Fitting a minibinder to a DUF4262 protein

The surface this binder covers is an exposed strand and its neighboring helix and loops, on a DUF4262 domain-containing protein from Pseudonocardiaceae. The binder, 75 residues long, lays its second strand alongside that target strand.

Target sequence: MRVRREGNGHRVRLETELRSRVDSAGYAVLAVFDPEEEAPPLTYSLGVWRSFGVPEVVTVGVDHDLGTALVEEYVCRSRDGERFKPGRPYAGFLDDLPVIFERVSPAHHADWLGSAAVLYPDRAFPMVQLLVPDPLGLWPWQPDAPRDFVQSQPVLTASGRPESWNPEVERQ

Starting binder: MRRFRRFRSRREFRRFVRELFRELRGRRVRRIELFEARFLTDDGEWIDGYVIVIFIDPDNDPDNIAIIVVAPRRR

Modelled complex:
Amino acid sequence: MRVRREGNGHRVRLETELRSRVDSAGYAVLAVFDPEEEAPPLTYSLGVWRSFGVPEVVTVGVDHDLGTALVEEYVCRSRDGERFKPGRPYAGFLDDLPVIFERVSPAHHADWLGSAAVLYPDRAFPMVQLLVPDPLGLWPWQPDAPRDFVQSQPVLTASGRPESWNPEVERQ
Amino acid sequence: MRRFRRFRSRREFRRFVRELFRELRGRRVRRIELFEARFLTDDGEWIDGYVIVIFIDPDNDPDNIAIIVVAPRRR
């Protein structure tokens, strides 16, 4: 393969390859790298909404191997009929700790999801963030959460804060 | 119809990467995205590989990208 320096041919090629992956596998999993290493690692799905009628999913602040595994588990369980309500803990994604989902604000789509416009040109698709706690079970918004952990996992809601999380509901 | 490069060694892959970054010299790479894909060869075989998407200035615009299709050597 050759690197093409002009954008028009590359966009057509990206569209072709991405659509081929989505048609054959139902979706693609995209690992995102910042060459300056200033942004945390990000992994997201494309095609899940179109193919399966459930939100796309993104992880931020976990390595790409784990992020890929989490995305794939989400898709697998969603295809089996499970639905994930924002703000509630879910087991089975991690060995000993739950995960939580929050809705991703559409305002983040352009900044975080570079290939998404190829599949969704109007950027109108639902997406959830799969949030991972630190090893002690703390969420990024909790007062005792380590600074590096908080900085590595921005919450992609409209407010930048949890909008659905309620610890009192989790006790039920 | 479509042809893609197979890399026979890690050294050959590293040389390709160095040539790629040389071609991008003087242009700011803003973001790299990667996804796994399967490719049909001219011989009719399916192989596993990657699509690498490189966003350059202005960033996050699909019209300002370079695409590399890479099949990692597996034996």

Every structure and change in binding described here is computed, not measured. Each round applies a few binder edits to the template, meaning the best design so far.

In round 1, the P62E, I65G and A66H substitutions reduce predicted affinity. Binder Pro62 loses the target's Arg11 and Val118, and glycine at 65 gives up the hold that isoleucine has on target His10 and Leu14. The new His66 does reach His10, but the binder shifts. Losing nonpolar contact is a plausible cost.

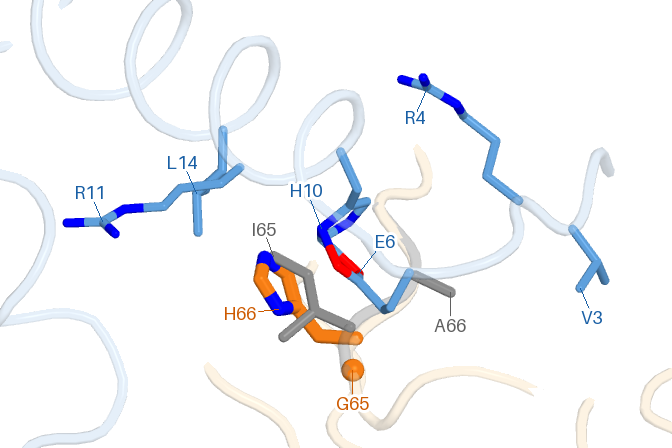
A66H and I65G near target His10, Arg11 and Leu14, with old side chains gray, new ones orange and target residues blue. Each close-up shows one of several predicted models, with close polar atoms joined by dashes; the discussion ignores those that don't recur across predictions.

With E36S, F55L and I68V in place in round 2, predicted binding falls sharply. In the template, the backbone of binder Glu36 hydrogen-bonds to target Arg21, Phe55 rests on target Gly114, and Ile68 meets target Val3. The variant cannot be placed reliably, so the responsible edit is unknown.

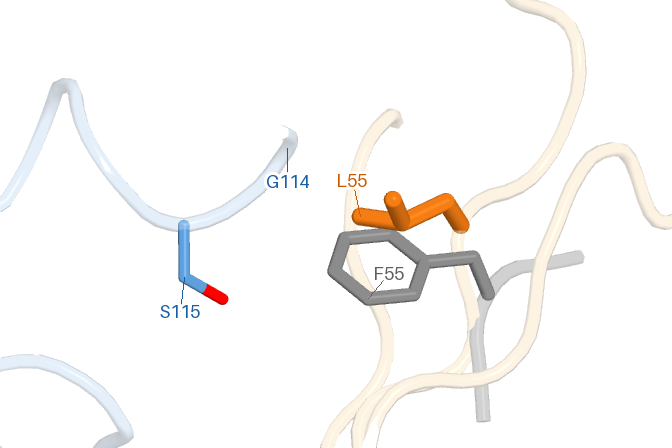
F55L beside target Gly114 and Ser115.

Carrying E23S, R28L and F35G in round 3, the binder is severely impaired in modelled binding, and its position is uncertain. Binder residues 23 and 28 contribute little contact, whereas Phe35 sits among target Leu14, Glu17, Leu18, Arg21, Ala28 and Leu30. Removing that ring probably leaves a largely hydrophobic pocket empty.

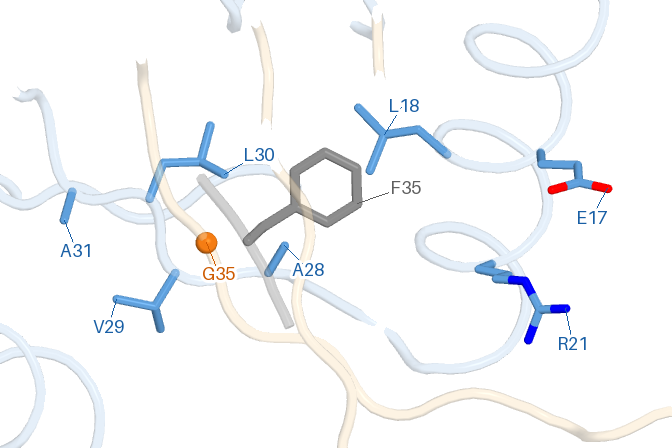
F35G with target Glu17, Leu18, Arg21 and Leu30.

The E23R, R28Y and I32K substitutions of round 4 greatly reduce predicted affinity, leaving no trustworthy model of the complex. In the template, binder Ile32 pairs backbones with target Phe33 and leans on its ring. A charged lysine may suit that spot poorly, although positions 23 and 28 change too.

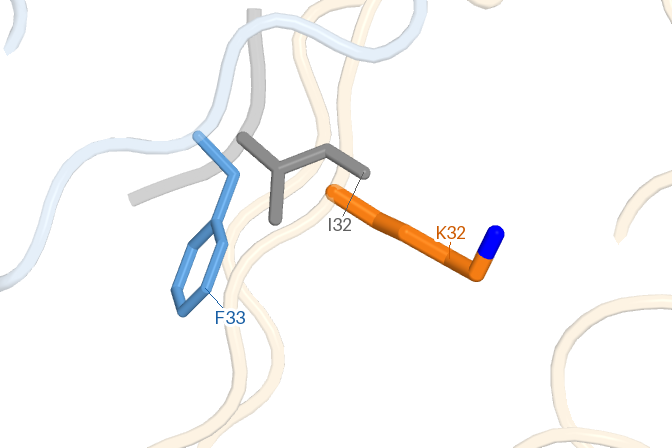
I32K near target Phe33, with the variant laid onto the earlier design's pose.

With F4W and V53F in round 5, computed binding drops steeply, and no dependable placement emerges. Binder Phe4 has no lasting target contact, while Val53 fits against target Leu14. Phenylalanine may be too bulky there, or tryptophan may disturb the binder's own fold.

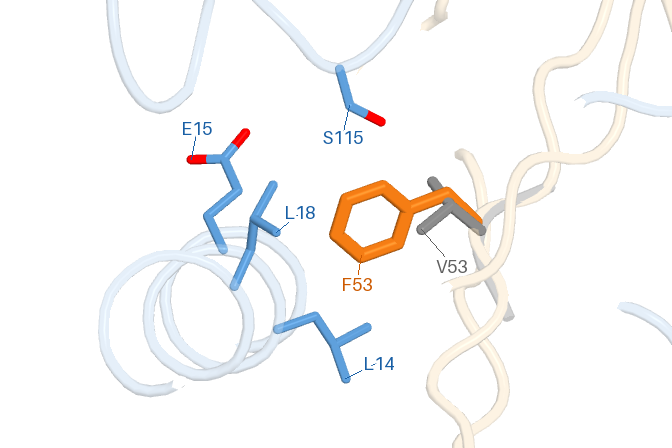
V53F near target Leu14, Leu18 and Ser115.

Carrying I32V and I65V in round 6, the binder improves in predicted binding and becomes the template. Val32 keeps the backbone pairing with target Phe33, but its side chain now meets target Pro35. Val65 retains target His10 and lets go of Leu14. Binder Leu24 and Arg25 also engage Pro35, while Val29 leaves it and Pro62 leaves target Arg11. The gain may come from a closer fit around Pro35.

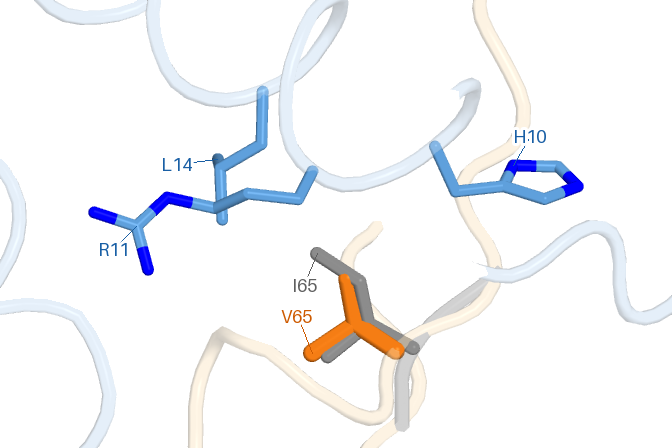
I65V beside target His10, Arg11 and Leu14.

In round 7, the E36P and I52V substitutions sharply lower expected affinity, and the binder's placement becomes unreliable. Binder Glu36 contributes a backbone hydrogen bond to target Arg21, and Ile52 makes no regular target contact. Either edit could affect the binder's sheet, but the contacts do not explain the result.

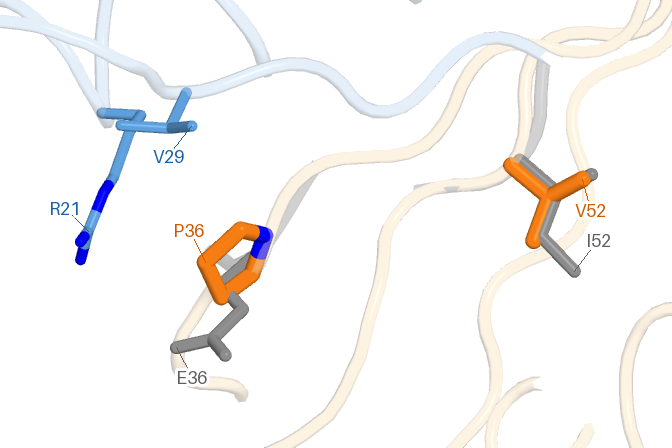
E36P and I52V, with target Arg21 and Val29.

With R31K and N64R in round 8, predicted binding falls a long way. Binder Arg31 lies against target Val32 and Trp112 and hydrogen-bonds to the backbones of Asp111 and Trp112. Lysine keeps Val32 and Asp111 but loses Trp112, and the binder shifts. Position 64 stays clear of the target. Arginine's broad, flat tip probably bridges backbone groups in a way lysine cannot.

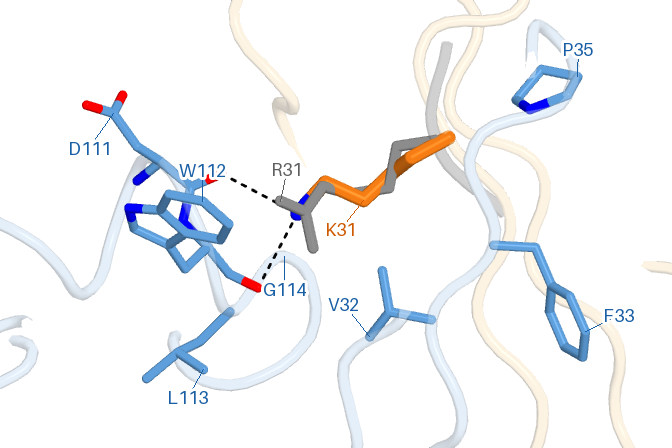
R31K with target Val32, Asp111 and Trp112.

Carrying L34F and F39Y in round 9, the binder is much weaker in modelled binding. Phe34 preserves the backbone pairing with target Ala31 and adds side-chain contact with Ala31 and Phe33. Tyr39 hydrogen-bonds to target Glu17, where phenylalanine simply rests against it, and binder Arg25 stops leaning on target Pro35. The added contacts bring no net benefit, perhaps because a ring at 34 crowds the paired strands.

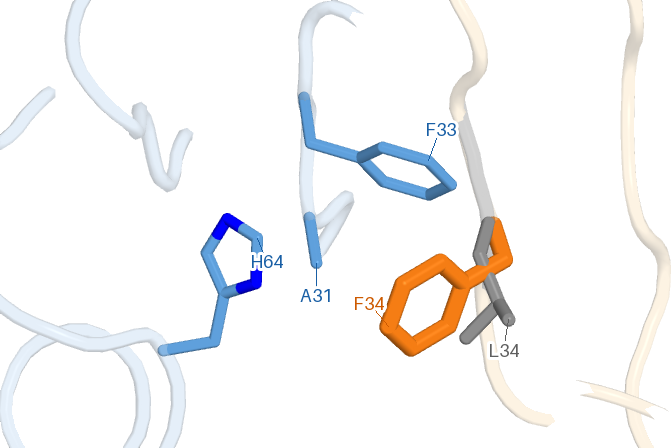
L34F near target Ala31, Phe33 and His64.

The E36P and A66D substitutions of round 10 enhance predicted affinity, and both enter the template. Pro36 keeps the backbone hydrogen bond to target Arg21. Binder residue 66 trades contact with target Arg5 for a salt bridge to Arg4, which may outweigh losses at binder Arg25, Phe39 and Val65. Since proline is tolerated here, suspicion for round 7 moves toward I52V.

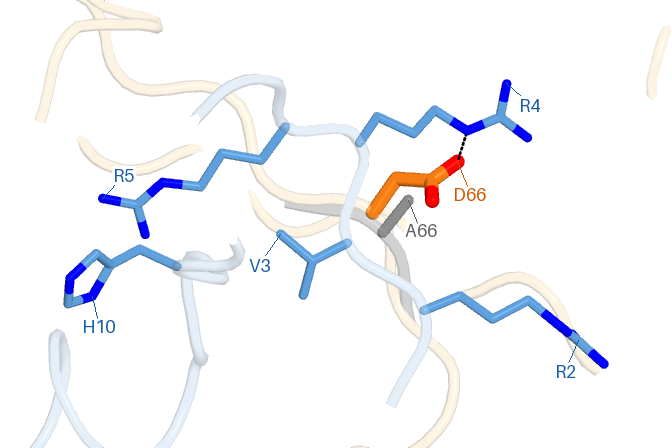
A66D among target Arg4, Arg5 and His10.

With P36D and F39Y in round 11, computed binding falls. Binder Asp36 only grazes target Arg21 and loses the backbone hydrogen bond, despite its complementary charge. Tyr39 gives up what little contact remains with target Glu17. Backbone geometry may matter more than charge at 36, though F39Y, present in another setback, could share the blame.

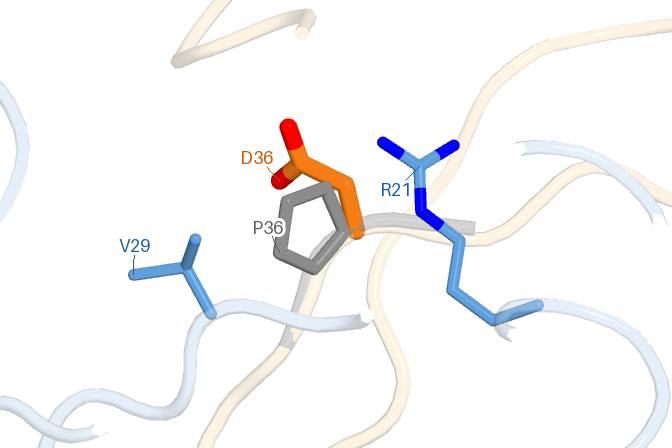
P36D beside target Arg21 and Val29.

Carrying F21L, L34V and I47V in round 12, the binder gains in predicted binding and takes over as the template. Leu21 covers target Phe33 and Pro35 as phenylalanine does, and Val47 remains off the interface. Val34, a natural strand former, keeps its pairing with target Ala31 and now touches Phe33, as does binder Val17. Binder Arg14 and Arg25 gain salt bridges to target Asp65 and Glu37, respectively. Smaller side chains may let the binder's helix settle closer.

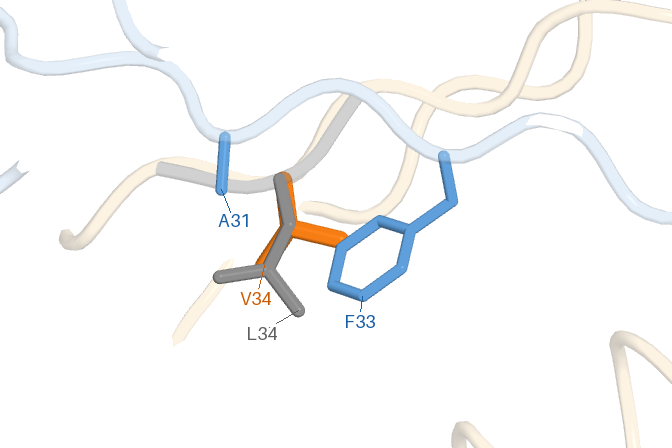
L34V with target Ala31 and Phe33.

The R2L and V69L substitutions of round 13 are roughly neutral for predicted affinity, so the template stays. Neither binder position has a steady target contact beforehand. Leu2 now meets target His10 and Arg13, with a backbone hydrogen bond to His10, and Leu69 brushes Arg13. These peripheral contacts seem to add little.

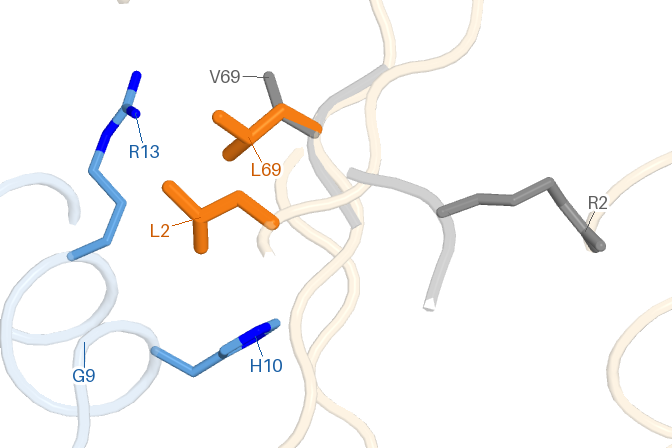
R2L and V69L near target His10 and Arg13, with the old binder laid onto the new pose.

With R31K, F39L and N64R in round 14, modelled binding declines. This time binder Lys31 keeps the hydrogen bond to target Trp112's backbone, but loses the one to Asp111 and no longer lies against Trp112. Positions 39 and 64 show no real change in contact. The binder shifts, and its Arg30 loses salt bridges to target Asp34 and Glu38.

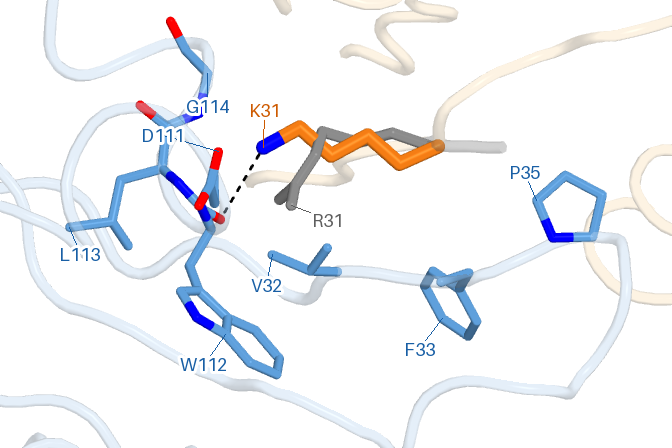
R31K near target Val32, Asp111 and Trp112.

Carrying R31K and D59P in round 15, the binder is heavily impaired in predicted binding. Position 59 makes no lasting target contact either way. Lys31 holds target Asp111 but loses Trp112, the binder moves, and the Arg30 salt bridges break. R31K is never tried alone, but its recurring losses with different companions point to a need for arginine.

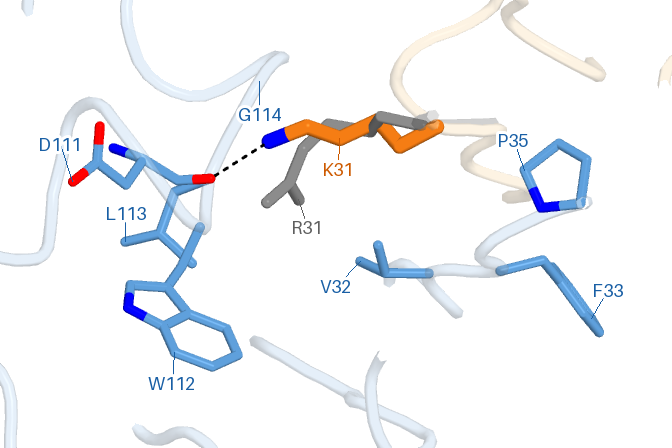
R31K alongside target Val32, Asp111 and Trp112.

The best design overall comes from round 12 and carries F21L, I32V, L34V, E36P, I47V, I65V and A66D. It is predicted to bind far better than the start, with a confidently modelled interface.

Final binder: MRRFRRFRSRREFRRFVRELLRELRGRRVRRVEVFPARFLTDDGEWVDGYVIVIFIDPDNDPDNVDIIVVAPRRR

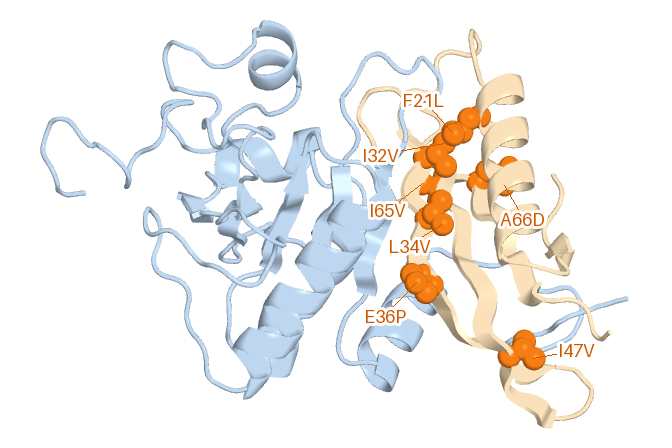
The whole final complex, with the target pale blue, the binder pale orange and side chains that differ from the start as orange spheres.

The predictions favor a binder that pairs its second strand with target Ala31 and Phe33, using compact hydrophobic residues such as valine at 32 and 34. Along that strand, binder Arg31 holds the backbone of target Asp111 and Trp112, Glu33 hydrogen-bonds to target Tyr44 and Ser115, and the Phe35 ring fills the pocket by target Leu14, Leu18 and Leu30. Proline at 36 preserves the backbone bond to target Arg21.

Around this core, the favored design covers target Phe33 and Pro35 with nonpolar Val17, Leu21 and Leu24, and sets Val53 against target Leu14 and Phe55 against Gly114. Binder arginines 14, 25 and 30 meet the target's acidic side chains. Asp66 is carried forward, although its salt bridge is not among the final contacts.

Because edits come in groups, the cautions are inferences. The predictions argue most consistently against lysine at 31, and more tentatively against lysine at 32, large rings at 34 or 53, glycine at 35 or 65, aspartate at 36, tyrosine at 39 and trimming Ile52.